# Side-chain substitutions in a nanobody against CutA

The target was the bacterial divalent-cation tolerance protein CutA: MISDEVWLAISTFPDAEIAGTIAQQLVTAQLAACANVLPGARSIYRWRGKVENASETIVLFKTTRARFAELQKRLKELHPYDVAEIVALPVVDGLPAYLAWVNESCETPSVAKID

The starting binder was a nanobody (VHH) of 126 residues: EVQLVESGGGLVQAGDSLRLSCTASGRSISFTAVAWFRQAPGKEREFVSVIEIFYGKTDYADSVRGRFSISADSAKNTVYLQMNSLKPEDTAVYYCAVVLPYGGSSSDWRDWKKHWGQGTQVTVSS

Structure prediction before any mutation:
Amino acid sequence: MISDEVWLAISTFPDAEIAGTIAQQLVTAQLAACANVLPGARSIYRWRGKVENASETIVLFKTTRARFAELQKRLKELHPYDVAEIVALPVVDGLPAYLAWVNESCETPSVAKID
Amino acid sequence: EVQLVESGGGLVQAGDSLRLSCTASGRSISFTAVAWFRQAPGKEREFVSVIEIFYGKTDYADSVRGRFSISADSAKNTVYLQMNSLKPEDTAVYYCAVVLPYGGSSSDWRDWKKHWGQGTQVTVSS
Repeated sequence: MISDEVWLAISTFPDAEIAGTIAQQLVTAQLAACANVLPGARSIYRWRGKVENASETIVLFKTTRARFAELQKRLKELHPYDVAEIVALPVVDGLPAYLAWVNESCETPSVAKID
Repeated sequence: EVQLVESGGGLVQAGDSLRLSCTASGRSISFTAVAWFRQAPGKEREFVSVIEIFYGKTDYADSVRGRFSISADSAKNTVYLQMNSLKPEDTAVYYCAVVLPYGGSSSDWRDWKKHWGQGTQVTVSS
């Protein structure tokens, strides 16, 4: 098993149903081990010289450093926003079995399944 | 970068039907809104129809309601405009546009950024 750095990737969405549908596709593609879909965010931001408020859904993807570039690419292709928030933070420490599970879940199936 | 190609335009007689297609590349349209606009010579570009694809929600300009029908095939990344009972007043260049919100901006698609296709000519003779 190759151990890679676990990254927390964050993206925001206009609603929970779209967020959940996209998140399911990305987890199914093994680009993240899991995704937490968190509705009810109040986003406050500046747009065209005005401070605006919106209700959004945040998704936390648990992925790896190696998979993040492809995760970002696929997320950009699907995302409802023109310019979406897609950022990553390194997970500096955690329960070893959990971190191992994230790495296992983000493996490409063709490498892991040779008999 | 999304690119849109309209097709299906042509010359028809009043009362005929025509189906326009708008095929997108460079991104999925499944979670977007796609709209049709038209522009007759000497007039401003006007709204025709819109579909919010994920929810299947549609709307139409009053001038085409009941005659035109918008639909989507997400698997083909394509939106259709079925135009029935065509009138000479429907003569215009028809444009499709993918409509994207600006990361939490206005909730109304009318204010969202539009990425336009090249247009297809529809001419309806008497």

None of these binders was made or assayed, and all structures and binding effects are computed. Residues are numbered sequentially along each chain, without an antibody numbering scheme.

The site spanned two target helices and the strands and loops beside them. In the starting model, the binder's CDR1 and CDR2 loops met the helical side, including target I18, T21, I22 and L78, while CDR3 lay along target Y45, W47, Y81 and D82. Each variant was compared with the baseline, meaning the best design up to that point.

## Variant 1: G103→P

Given G103→P, the binder was predicted to bind the target better. The glycine, in CDR3, had only grazed target Y45, E56 and Y81. Proline packed against Y45 and Y81 and formed a backbone hydrogen bond to Y45, while binder S105 lost its own backbone bond to that tyrosine.

Glycine has no side chain to offer nearby aromatic rings. Proline probably helped by supplying a nonpolar surface, and perhaps by stiffening the loop. This variant became the baseline.

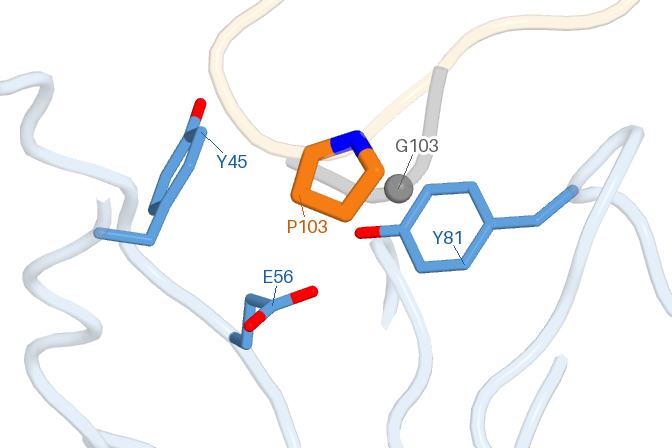
G103→P beside target Y45, E56 and Y81, with the old residue in gray, the new side chain in orange and the target's residues in blue. Only one of the repeated predictions is pictured each time, with dashes for its possible hydrogen bonds; the text goes by what most predictions agree on, which may be fewer bonds.

## Variant 2: Y55→F

What Y55→F did, basically, was reduce predicted binding. The CDR2 tyrosine had packed against target D15 and hydrogen-bonded to it. Phenylalanine, which lacks the hydroxyl, lost both interactions and rested against target I18 instead.

A carboxylate is a good partner for a hydroxyl and a poor one for a bare ring, and the new nonpolar contact apparently did not make up the difference. Y55 was kept.

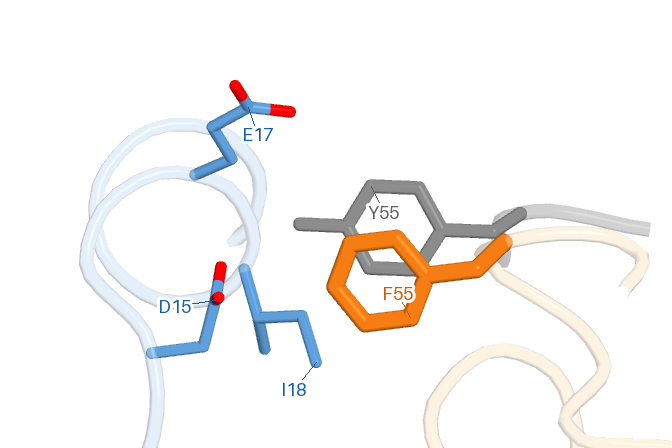
Y55→F near target D15, E17 and I18.

## Variant 3: Y102→L

The binder with Y102→L was expected to bind less avidly than the baseline. At this CDR3 position, both tyrosine and leucine packed against target W47, so a change of partner could not explain the loss. A flat aromatic ring may simply fit a tryptophan better than a short, branched side chain does. The tyrosine stayed.

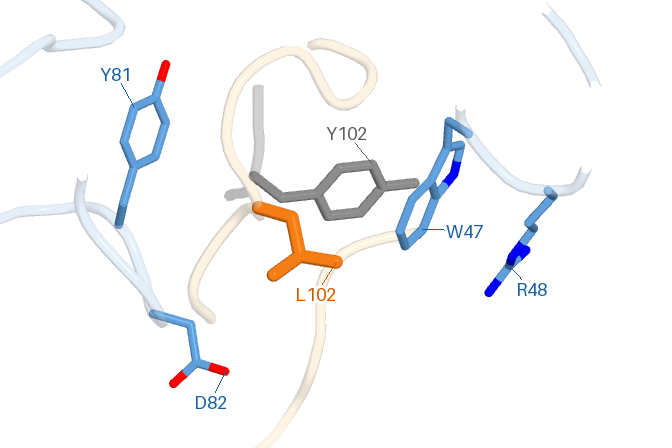
Y102→L among target W47, R48, Y81 and D82.

## Variant 4: S28→W

The model suggested that S28→W left affinity lower than before. The CDR1 serine had made a backbone-to-backbone hydrogen bond with target E77 and touched target L78. Tryptophan preserved both and added packing against E77.

The contacts did not account for the decline, although so large a ring may be awkward to accommodate at the end of a target helix. The substitution was dropped.

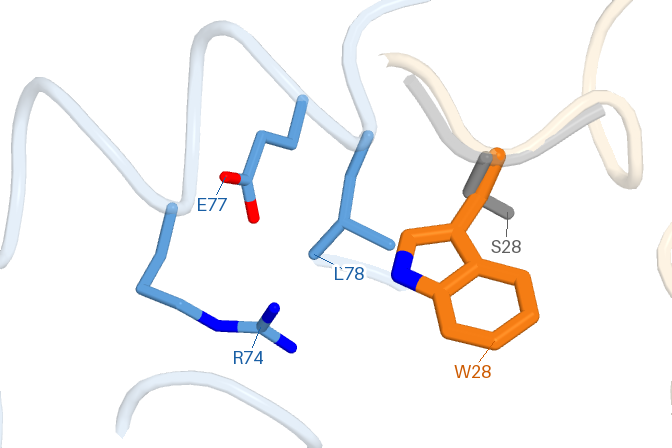
S28→W beside target R74, E77 and L78.

## Variant 5: R27→P

Here R27→P lowered predicted binding sharply. The CDR1 arginine had lain against target E77 and hydrogen-bonded to the backbone of target H79. With proline, the binder could not be placed reliably, so its contacts were unknown.

Proline has neither arginine's reach nor its hydrogen-bond donors, and it also constrains the backbone. Any of these differences could have unsettled the loop, and R27 was retained.

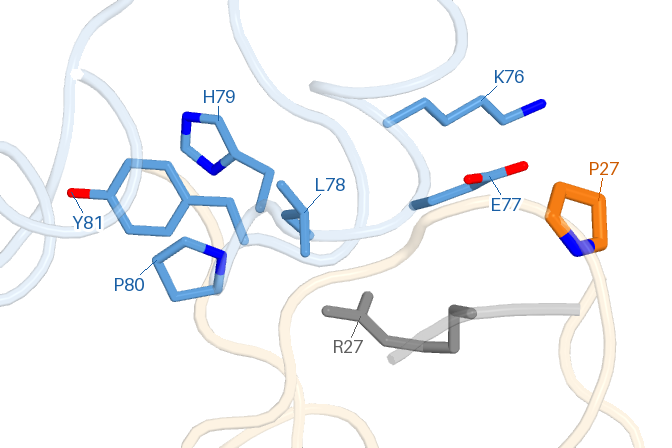
R27→P, laid onto the earlier design's pose, near target E77, L78, H79 and P80.

## Variant 6: F54→I

What F54→I produced was much weaker predicted binding. The CDR2 phenylalanine had rested on target E17, I18 and T21, along the face of a helix. The isoleucine variant had no dependable binding orientation.

Both residues are hydrophobic, which suggested that the size and shape of the ring mattered too. Isoleucine is shorter and branches close to the backbone, so it may have been unable to cover the same surface. The baseline kept F54.

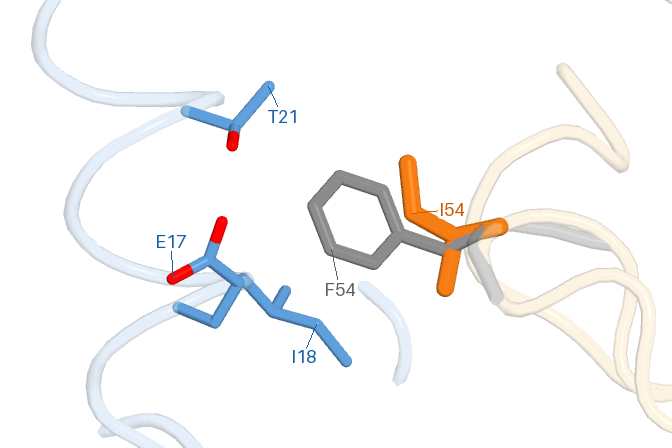
F54→I with target E17, I18 and T21.

## Variant 7: I53→V

Given I53→V, the binder was likely to bind the target about as well as before. Although this CDR2 position adjoined F54, neither residue made lasting contact with the target. Trimming one methyl group away from the interface plausibly changed little. With no clear gain, I53 remained.

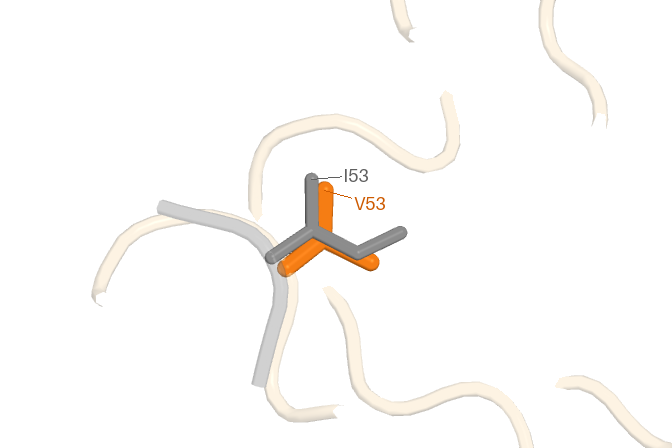
I53→V, with no target residue near enough to be drawn.

## Variant 8: Y102→F

In essence, Y102→F left predicted binding about where it was. Phenylalanine maintained the packing against target W47 and also touched target D82 and V83, with no evident benefit.

Together with the leucine result, this implied that position 102 depended on its ring and had little use for the hydroxyl. The same swap had been costly at binder position 55, where tyrosine had a hydrogen-bond partner. The baseline continued with Y102.

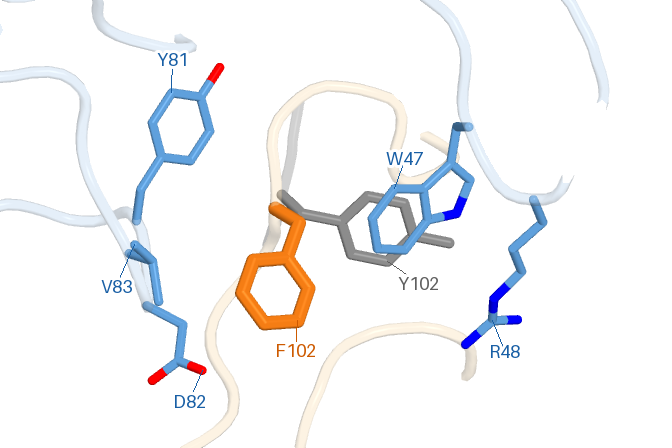
Y102→F among target W47, Y81, D82 and V83.

## Variant 9: P103→R

The binder with P103→R was expected to bind more avidly than the baseline. Proline had packed against target Y45 and Y81, with a backbone hydrogen bond to Y45. Arginine gave up that bond and the Y81 contact in this model, but still lay against Y45 and formed salt bridges with target E56 and E85.

Arginine's long stem can pack on a ring while its positive tip reaches carboxylates. That charge pairing probably outweighed what proline had offered, and R103 was carried forward.

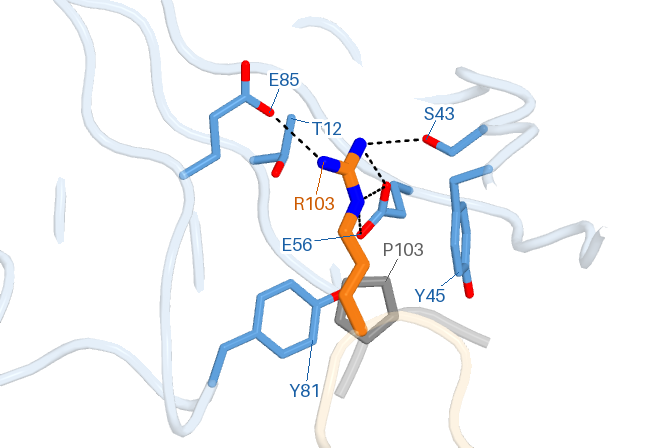
P103→R among target Y45, E56, Y81 and E85.

## Variant 10: Y55→F

The model suggested that Y55→F, now made alongside R103, left affinity lower than the baseline's. Phenylalanine again exchanged the hydrogen bond and packing at target D15 for contact with target I18. Elsewhere, binder R103 gained a backbone hydrogen bond to target Y45, which did not offset the loss.

The repeated result strengthened the inference that the hydroxyl was useful here. Y55 stayed.

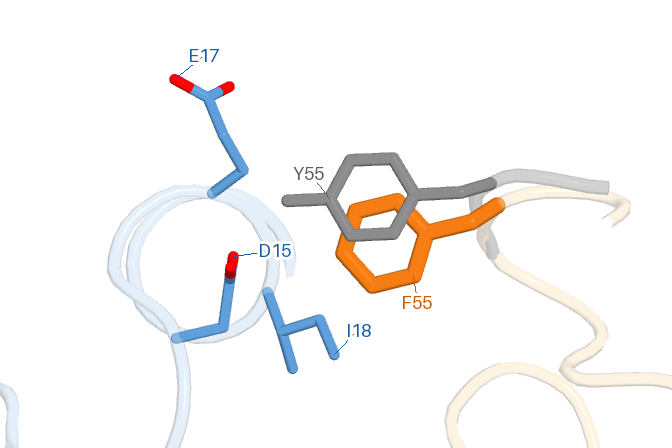
Y55→F beside target D15, E17 and I18.

## Variant 11: Y102→L

Here Y102→L, also on the R103 baseline, lowered predicted binding greatly. This time leucine lost tyrosine's contact with target W47 altogether and packed against target D82.

Leaving a tryptophan for a charged neighbor is a poor trade for a nonpolar side chain, which may explain why the penalty exceeded the earlier one. The cost of a substitution could thus depend on the residue next door. Y102 was retained.

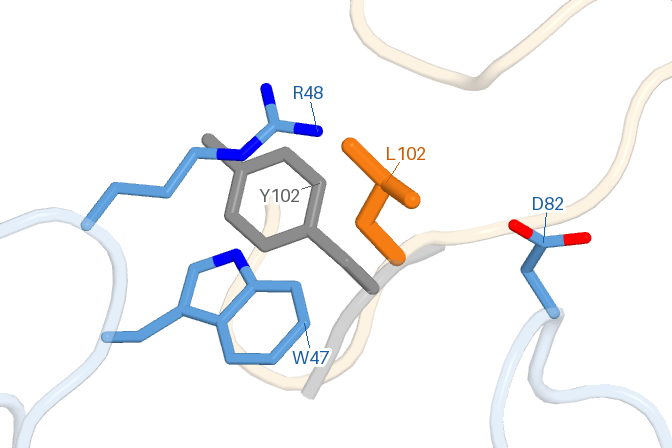
Y102→L near target W47, R48 and D82.

## Variant 12: R103→T

What R103→T produced was far weaker modelled binding. Arginine had packed against target Y45 and paired with target E56 and E85, whereas the threonine variant could not be positioned with confidence.

Threonine is too short and lacks the charge to replace those salt bridges. Glycine and proline had managed without them, however, so their loss was probably only part of the reason. Threonine's branched side chain may also have suited the loop's shape poorly. R103 was kept.

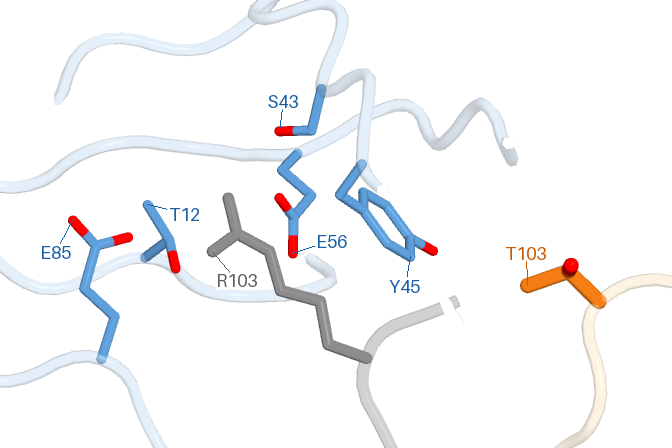
R103→T, laid onto the earlier design's pose, near target Y45, E56 and E85.

## Variant 13: F31→Y

Given F31→Y, the binder was predicted to bind the target much worse. The CDR1 phenylalanine had sat against target I18, T21, I22 and L78. Tyrosine kept all these partners and added a hydrogen bond to target Q25, while binder P101 gained packing against target P80.

The contacts alone did not explain the drop. Possibly, stripping water from a hydroxyl and fitting it into this largely nonpolar patch cost more than the new bond repaid. F31 remained.

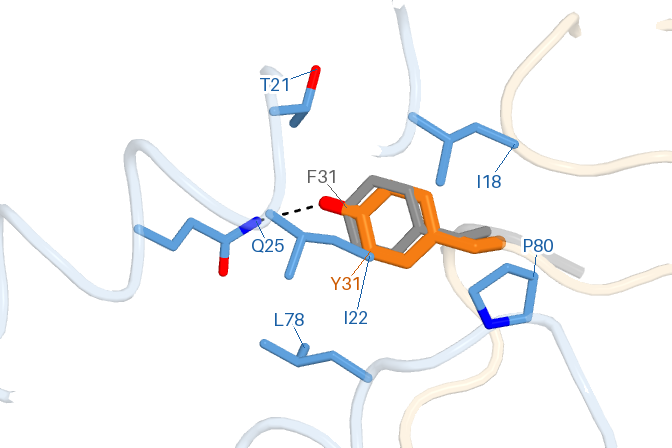
F31→Y among target I18, T21, I22, Q25 and L78.

## Variant 14: L100→F

The basic effect of L100→F was a large reduction in predicted binding. At this CDR3 position, both side chains packed against target D82, but with phenylalanine present, binder H115 lost its hydrogen bond to that aspartate. Elsewhere, binder R27 gained a hydrogen bond to the backbone of target Y81, and binder F31 touched target P80.

The bulkier ring may have crowded D82 and shifted the surrounding interface unfavorably. The baseline kept L100.

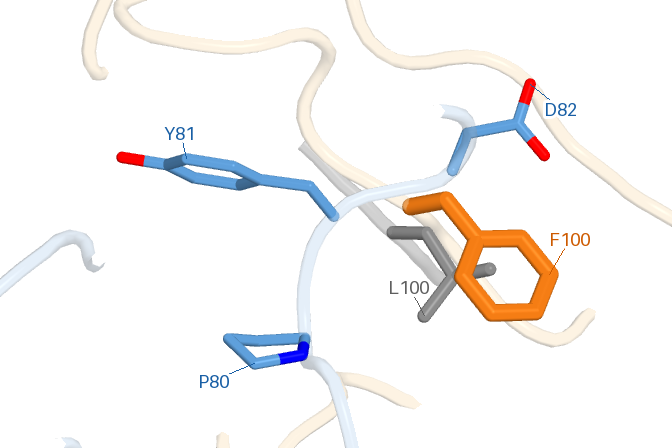
L100→F beside target P80, Y81 and D82.

## Variant 15: P101→R

The binder with P101→R was expected to bind more avidly than the baseline. The CDR3 proline had packed against target Y81 and shared a backbone hydrogen bond with target D82. Arginine preserved both, reached target P14 and added a backbone-to-backbone hydrogen bond with target P80. Binder R27 also gained a bond to the backbone of target L78.

Proline lacks the backbone NH that other residues can donate, so replacing it probably allowed fuller pairing with the target loop. No salt bridge appeared, which pointed to backbone bonding and reach more than to charge. This variant became the baseline.

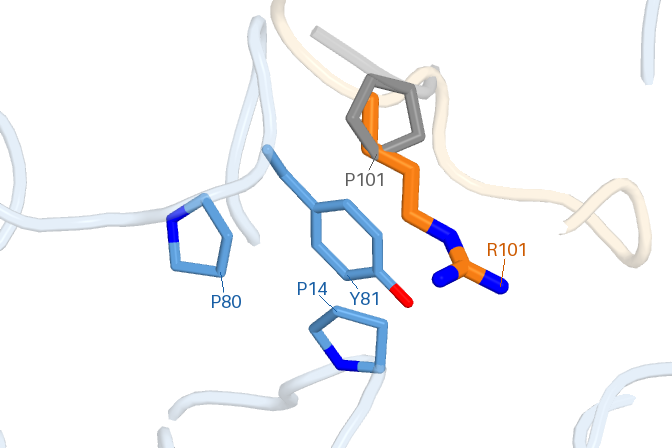
P101→R among target P14, P80 and Y81.

## The final design

The best design overall carried P101→R/G103→R, with position 103 having passed through proline: EVQLVESGGGLVQAGDSLRLSCTASGRSISFTAVAWFRQAPGKEREFVSVIEIFYGKTDYADSVRGRFSISADSAKNTVYLQMNSLKPEDTAVYYCAVVLRYRGSSSDWRDWKKHWGQGTQVTVSS

It was predicted to bind far better than the starting nanobody, and its interface was modelled with confidence. In that model, binder K113 formed a salt bridge with target D82, and framework residue E1 formed another with target K76.

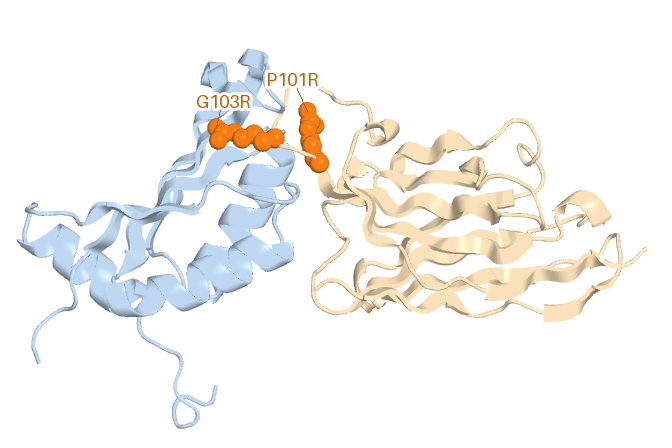
The final complex, with the target in pale blue, the binder in pale orange and the substituted side chains, P101→R/G103→R, as orange spheres.

## What the predictions favor against CutA

On the helical side, the predictions favored phenylalanine at binder positions 31 and 54, covering the surface around target I18 and T21. They also favored tyrosine at 55 for its bond to target D15, and arginine at 27 to reach the backbone near target H79.

In CDR3, they favored arginine at 103, facing target E56 and E85, and an aromatic ring at 102 against target W47. Position 101 did best with arginine, whose backbone paired with target P80 and D82 while its side chain reached target P14.

The changes to avoid were added bulk at binder positions 28 and 100, a hydroxyl added at 31 or removed at 55, branched aliphatic replacements for the rings at 54 and 102, proline at 27 and threonine at 103. Extra contacts alone were no assurance of better predicted binding, which improved where the binder's chemistry appeared to complement the neighboring target residues.